# A minibinder against a four-helix bundle protein from Prosthecochloris

The starting design is an 82-residue minibinder that lays its first two helices across a helical face of the target, a four-helix bundle protein from Prosthecochloris. All structures and outcomes here are computed predictions, not laboratory measurements.

Target sequence: MGQVRPYQYSFEGLDVWHNARKLVLEIYRLTDGFPDSERYGLTSQVRRAVVSVVSNIAEGSARKNKKDQGHFYQMAYSSLMEVAYQLILSVDLGFMDASIHDQLKLNISEISNKLNALYRSCY

Starting design: MSKMEEFAKELIEYQIEEAAGEINVNEEDVEMVKNFIDALRPYLSKEELIEVLKEQKEEYESRGEEEKAKVAEKLIKKLEKE

Predicted starting complex, target first:
């Protein structure tokens, strides 16, 4: 029998938060295979960017003011574009297979679409 | 097109389709797509974004999707005014 929690964080009801969380886990797994020379370079940078996506979604979901919520969702969106750019660089540098990147693009597109819907709901 | 331009084209297409629906597009919907496009500016120049939108407009026109082509045109004009 499942356990019912009486209080949940506001972001736990958002599909986009769960999608972004899964993207974090996948990027950490994939960047574990990047060259050691990138530990403080691209590995660190893309991990920071993808964590910022999740963090900004969570922050926005907790705000009472719709303008504030929209601001955080817009920041999450910008962080997602940074991730997209850094993954393209990862393929260009030979750190990531193009086929793996194609799969990640689908996930990024889904998160992008849901973030836009959240942003639109704030206006 | 570069890889970033191709990915941007896919993302922008989704946004235009959401904005254009079956109902007349209002200016607020166009402005929201513009805000998304602005998130791409660190990685794509204004000129590159205009080229992506012109290609999308031509594709919509060739398929008879006039409302979507209209959204693309409005976005092009907004970028040209910057």
């Amino acid at each position: 029998m499942g356990q019912v929690r009486p209080y949940q964080y506001s972001f736990e009801g958002l599909d986009v938060w769960h999608n972004a969380r899964k993207l974090v886990l996948e990027i950490y797994r994939l960047t574990d295979g990047f060259p050691d020379s990138e530990r403080y370079g691209l590995t660190s940078q893309v991990r920071r960017a993808v964590v910022s996506v999740v963090s900004n979604i969570a922050e926005g979901s907790a705000r009472k003011n719709k303008k504030d919520q929209g601001h955080f969702y817009q920041m999450a969106y910008s962080s997602l574009m940074e991730v997209a750019y850094q993954l393209i660089l990862s393929v260009d540098l030979g750190f990531m297979d193009a086929s793996i990147h194609d799969q990640l693009k689908l996930n990024i597109s889904e998160i992008s679409n849901k973030l836009n819907a959240l942003y639109r709901s704030c206006y | 097109m570069s890889k970033m331009e191709e990915f941007a084209k896919e993302l922008i297409e989704y946004q235009i389709e959401e904005a254009a629906g079956e109902i007349n597009v209002n200016e607020e919907d166009v402005e929201m797509v513009k805000n998304f496009i602005d998130a791409l500016r660190p990685y794509l120049s204004k000129e590159e974004l205009i080229e992506v939108l012109k290609e999308q407009k031509e594709e919509y026109e060739s398929r008879g999707e006039e409302e979507k082509a209209k959204v693309a045109e409005k976005l092009i004009k907004k970028l040209e005014k910057e």

On binder helix 1, K3 forms a salt bridge with target D92, while M4, F7 and L11 cover a largely hydrophobic strip that includes target M81, A84, Y85, I88 and I108. Binder Y14 meets target N113, and binder Q15 hydrogen-bonds to target N116.

On helix 2, binder D29 pairs with target R120, binder M32 lies against target R120 and Y123, and binder N35 hydrogen-bonds to target Y119. Binder F36, A39 and L40, with Y43 in the following loop, gather around target Y77 and M81.

Each variant makes substitutions in the incumbent, the best binder design so far, and is compared with it.

## L to F at position 11, V to M at position 33

This pair is predicted to be roughly neutral. On helix 1, F11 keeps the leucine's contact with target M81 and trades target S109 for Y77 and S112, while binder Q15 stops resting against target N116. Position 33 on helix 2 only grazes target R120 with either side chain. The gains and losses may cancel, and the incumbent stays.

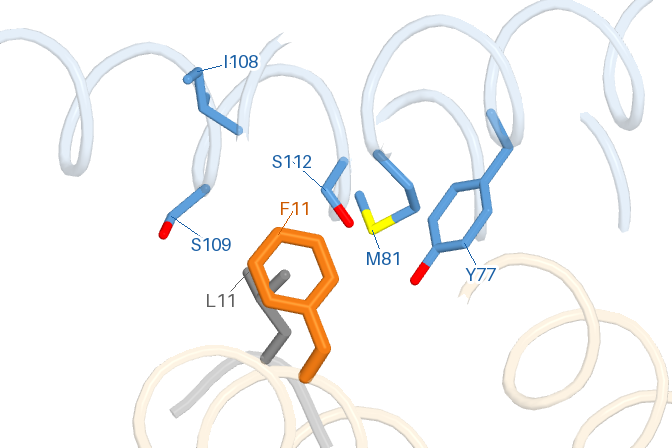
L to F at position 11 near target Y77, M81, S109 and S112, with the old side chain gray, the new one orange and target residues blue. Throughout, dashed lines are the polar contacts of just the one model drawn; the description keeps to bonds found in a majority of the models.

## L to T at position 11, A to K at position 39

The result is a large predicted loss. Binder L11 contacts target M81 and S109 in the incumbent, and binder A39 contacts target Y77, but the variant cannot be placed reliably. Threonine may cover too little of the hydrophobic patch, or a long, charged lysine may fit poorly where alanine sits. Neither is kept.

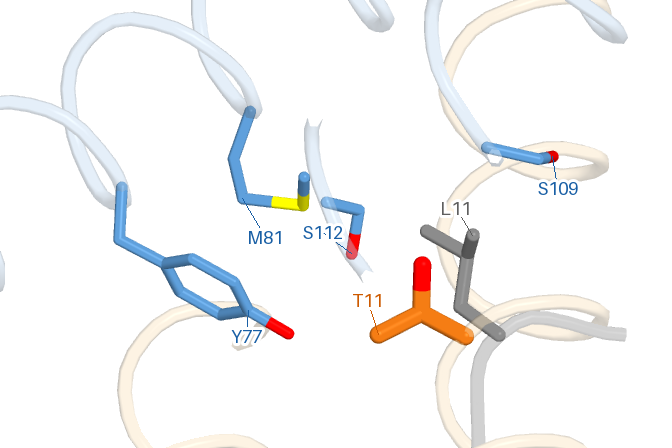
L to T at position 11, overlaid on the incumbent's pose beside target Y77, M81 and S109.

## E to M at position 18, F to N at position 36

These substitutions are predicted to stabilize the complex greatly. On helix 1, E18 has no consistent partner, whereas M18 rests against target R120. On helix 2, N36 retains the phenylalanine's contact with target Y77 and adds a hydrogen bond to target N116.

Elsewhere, binder E28 and D29 gain contacts with target Y123 and binder M32 reaches target N116, although binder N35 loses its bond to target Y119. A small amide plausibly suits this partly polar spot, and methionine can cover the aliphatic stem of an arginine, but their contributions cannot be separated. The variant becomes the incumbent.

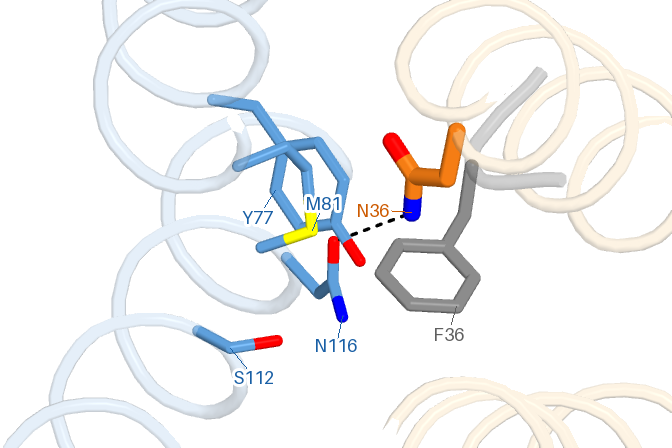
F to N at position 36 among target Y77, M81, S112 and N116.

## Q to H at position 15, L to H at position 40

By the score, this variant is far inferior, and it is dropped. In the incumbent, binder Q15 now hydrogen-bonds to target Y77 and touches target N116, while binder L40 lies against target M81. The variant's own placement is uncertain. A rigid, polar imidazole may reproduce neither glutamine's bonding geometry nor leucine's hydrophobic fit.

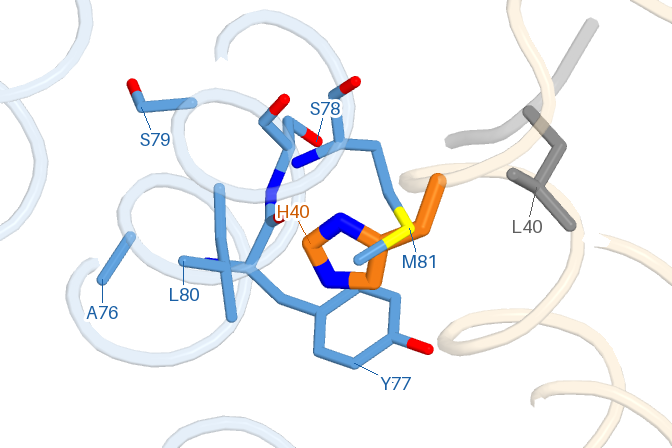
L to H at position 40, overlaid on the incumbent's pose near target Y77, S78 and M81.

## M to W at position 4, D to N at position 29

The predicted effect is strongly negative, so the incumbent stands. Binder M4 sits against target Y85 and I88. At the opposite end of the interface, binder D29 forms a salt bridge with target R120 and a hydrogen bond with target Y123. No dependable arrangement emerges for the variant, but tryptophan may be too bulky, and asparagine lacks the charge for a salt bridge.

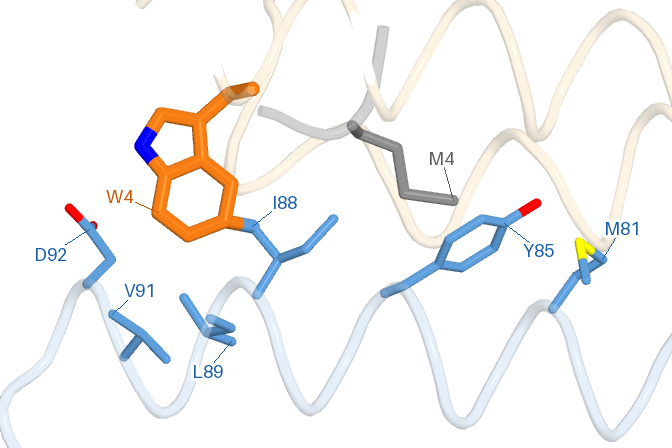
M to W at position 4 beside target Y85, I88 and D92.

## K to V at position 3, M to I at position 32

Together these are predicted to be highly deleterious, and neither is retained. Binder K3 touches target I88 and pairs with target D92, while binder M32 spans target N116, Y119 and R120. Valine cannot make the salt bridge, and branched isoleucine may lack methionine's reach, though the variant's contacts are unresolved.

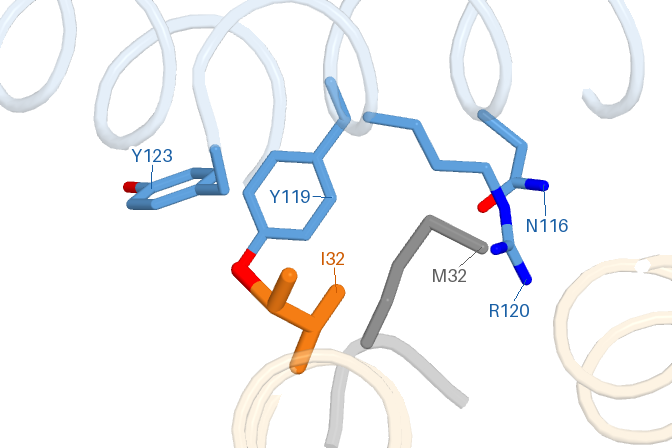
M to I at position 32 with target N116, Y119, R120 and Y123.

## E to D at position 22, E to A at position 28

This variant brings a predicted gain and becomes the incumbent. Binder position 22 lies in a loop and has no persistent target contact before or after. On helix 2, A28 still rests against target Y123 and adds a backbone hydrogen bond with it. A small, helix-favoring alanine may let this end settle closer, although an indirect contribution from binder D22 is possible.

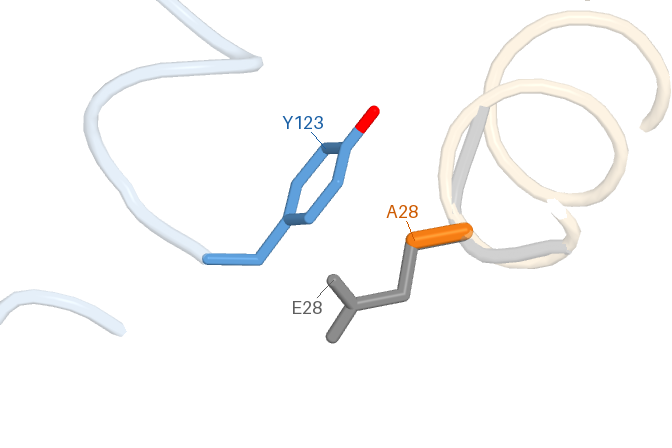
E to A at position 28 next to target Y123.

## Q to H at position 15, N to F at position 36

The pair is predicted to destabilize the complex severely and is discarded. It replaces two hydrogen-bonding amides: binder Q15, bonded to target Y77, and binder N36, bonded to target N116. Disruption of these polar links is a plausible cause, but there is no trustworthy model of the new interface.

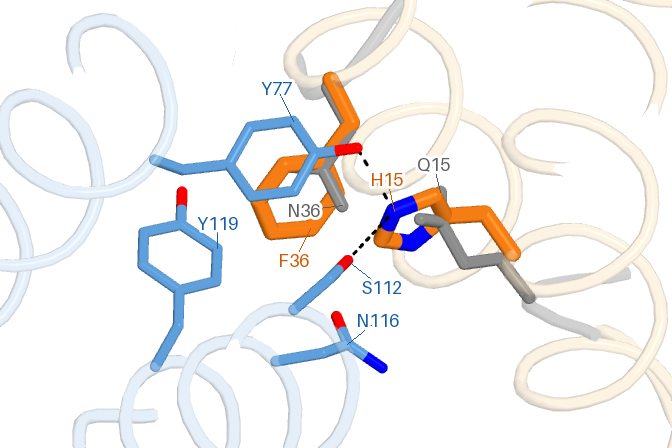
Q to H at position 15 and N to F at position 36 near target Y77, S112, N116 and Y119.

## N to F at position 36, Q to A at position 56

A large predicted loss follows, leaving the incumbent in place. The variant's binding mode is uncertain, but a phenylalanine side chain cannot supply the hydrogen bond from binder N36 to target N116. Binder Q56, on helix 3, has no regular target contact. That points toward position 36, without excluding an effect of A56 on the binder's fold.

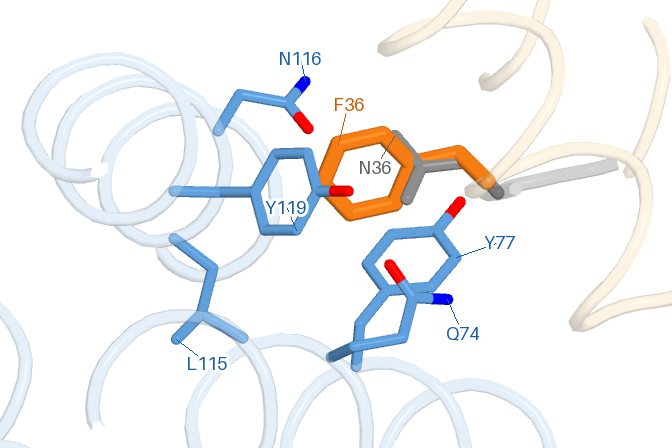
N to F at position 36 beside target Y77, N116 and Y119.

## I to L at position 12, L to H at position 40

This combination is far inferior by the score and is not adopted. Binder I12, on helix 1, does not consistently touch the target, and its substitution is conservative. The likelier cause is polar histidine replacing binder L40 against target M81, though the variant cannot be positioned with confidence.

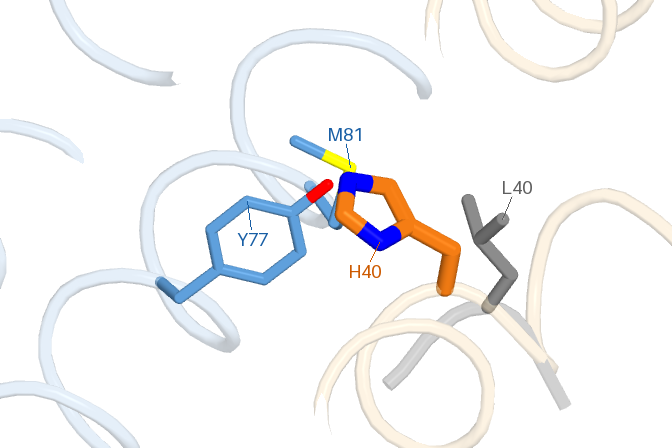
L to H at position 40, superimposed on the incumbent's pose with target Y77 and M81.

## K to R at position 3, M to I at position 32

The predicted effect is sharply negative. Binder R3 preserves both the contact with target I88 and the salt bridge to target D92. Binder I32 keeps target Y119 and R120 but loses the methionine's contact with target N116, and binder D29 loses a hydrogen bond to target Y123. These losses suggest that isoleucine fits helix 2's site poorly, although arginine may share the cost. The incumbent is unchanged.

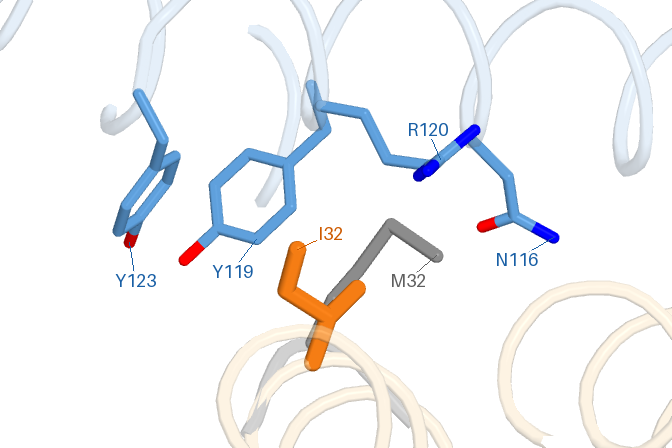
M to I at position 32 facing target N116, Y119, R120 and Y123.

## Q to H at position 15, M to I at position 32

These substitutions are predicted to be strongly deleterious and are set aside. They alter the binder residue that hydrogen-bonds to target Y77 and the one that spans target N116, Y119 and R120. The new contacts cannot be read reliably. Both substitutions also appear in earlier losses, which suggests that these sites prefer flexible side chains.

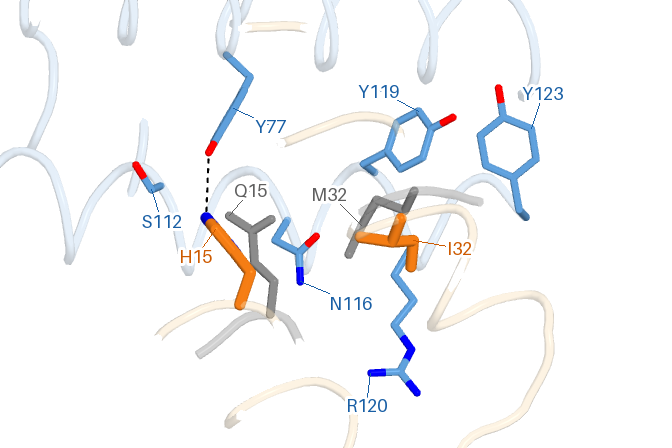
M to I at position 32 and Q to H at position 15 among target Y77, N116, Y119 and R120.

## A to I at position 39, Y to L at position 43

Here the predicted loss is large, and the incumbent holds. Binder A39 fits against target Y77 and S78, while binder Y43 covers target M81, E82 and Y85. The variant has no well-defined placement. Isoleucine may crowd the first site, and leucine may cover less of the second than an aromatic ring does.

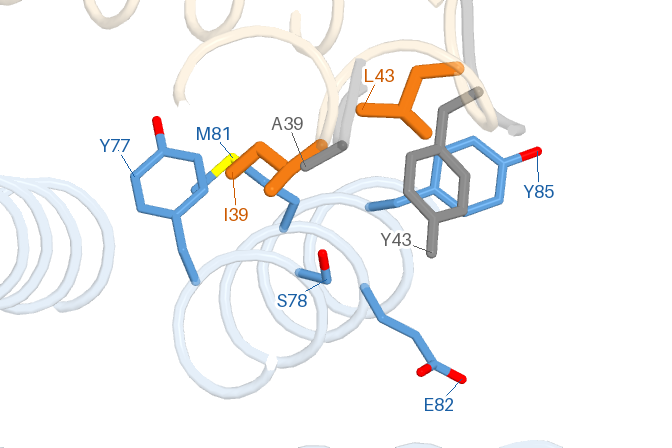
A to I at position 39 and Y to L at position 43, overlaid on the incumbent's pose near target Y77, S78, M81 and Y85.

## A to H at position 39, Y to I at position 43

This variant is predicted to destabilize the complex greatly, so it is dropped. Its contacts are uncertain, but it again puts a larger residue where the binder meets target Y77 and S78, and removes the ring lying over target M81, E82 and Y85. Either change could account for the result.

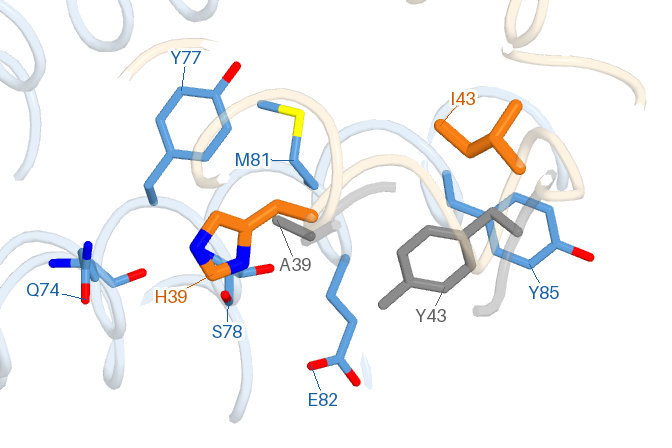
A to H at position 39 and Y to I at position 43, superimposed on the incumbent's pose beside target Y77, S78, E82 and Y85.

## D to T at position 29, A to H at position 39

The incumbent is far superior by the score and remains. Binder D29 packs and pairs with target R120 and hydrogen-bonds to target Y123. Neutral threonine gives up the charge pairing, while histidine in place of binder A39 may crowd target Y77 and S78. Without a reliable model of this complex, both explanations are tentative.

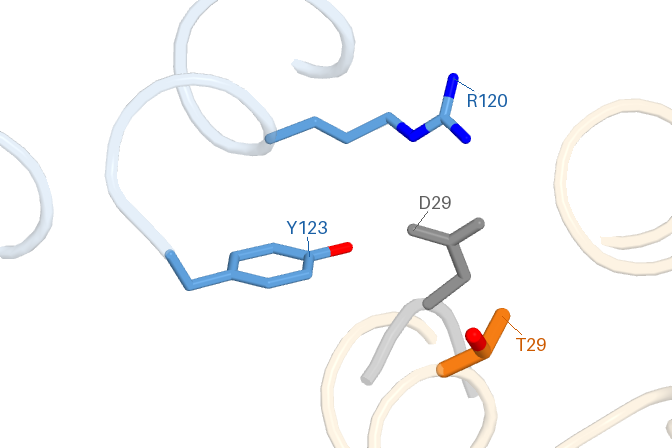
D to T at position 29, overlaid on the incumbent's pose with target R120 and Y123.

## M to A at position 4, L to R at position 40

A heavy predicted loss rules out this pair. Alanine is probably too short to replace binder M4 against target Y85 and I88, and arginine brings a charge to where binder L40 meets hydrophobic target M81. How the variant would sit is unclear.

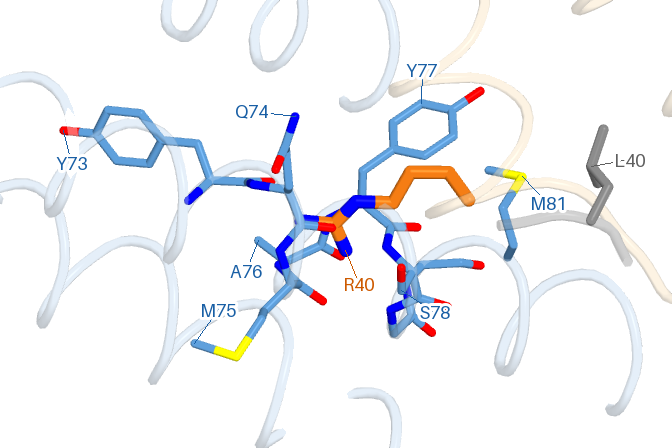
L to R at position 40, superimposed on the incumbent's pose near target Q74, Y77, S78 and M81.

## M to I at position 4, F to Y at position 7

The predicted effect is strongly negative, and neither substitution carries forward. Binder F7 nestles among target A84, K105 and I108, where an added hydroxyl may be hard to accommodate. Isoleucine may also follow the surface of target Y85 and I88 less well than binder M4 does. The variant's placement is too uncertain to distinguish these causes.

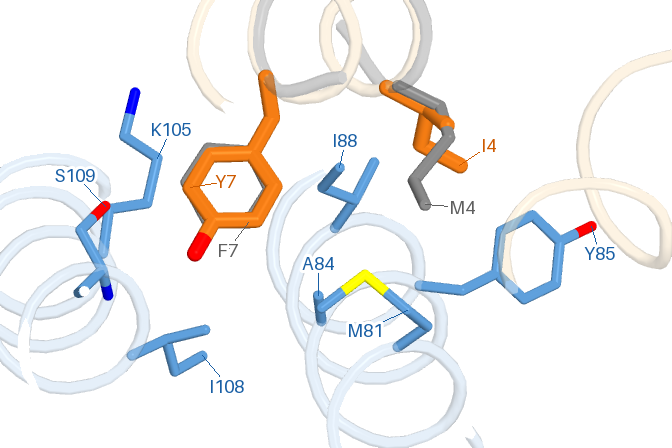
F to Y at position 7 and M to I at position 4 among target A84, Y85, I88, K105 and I108.

## The final design

The best design overall carries E to M at position 18, E to D at position 22, E to A at position 28 and F to N at position 36. It is far superior to the start by the score, and its interface is predicted with confidence.

Final sequence: MSKMEEFAKELIEYQIEMAAGDINVNEADVEMVKNNIDALRPYLSKEELIEVLKEQKEEYESRGEEEKAKVAEKLIKKLEKE

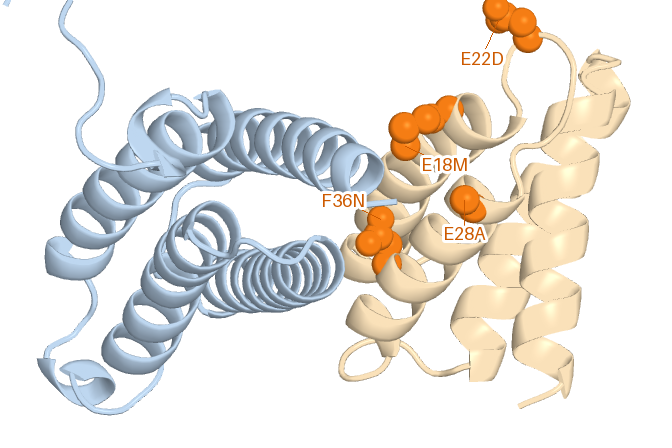
The whole final complex, with the target pale blue, the binder pale orange and side chains that differ from the start as orange spheres.

## What this target wants from a binder

Because every variant changes two residues, preferences at individual positions are inferences. Around target M81, Y85, I88 and I108, the predictions favor well-fitted hydrophobic and aromatic side chains: binder M4, F7, L11, L40 and Y43. Position 11 appears to tolerate phenylalanine as well. Beside target Y77 and S78, they favor a small residue, binder A39.

Around target Y77 and N116, they favor hydrogen-bonding amides, binder Q15 and N36. Near target R120 and Y123, they favor flexible methionines at binder positions 18 and 32 and alanine at 28. Salt bridges flank the interface, joining binder K3 to target D92 and binder D29 to target R120.

The predictions argue against removing those charges, placing polar or charged residues at binder positions 11 or 40, and enlarging position 39. They also disfavor rings at 15 or 36, isoleucine at 32, an added hydroxyl at 7, aliphatic replacements at 43, and smaller, bulkier or branched substitutes for methionine at 4.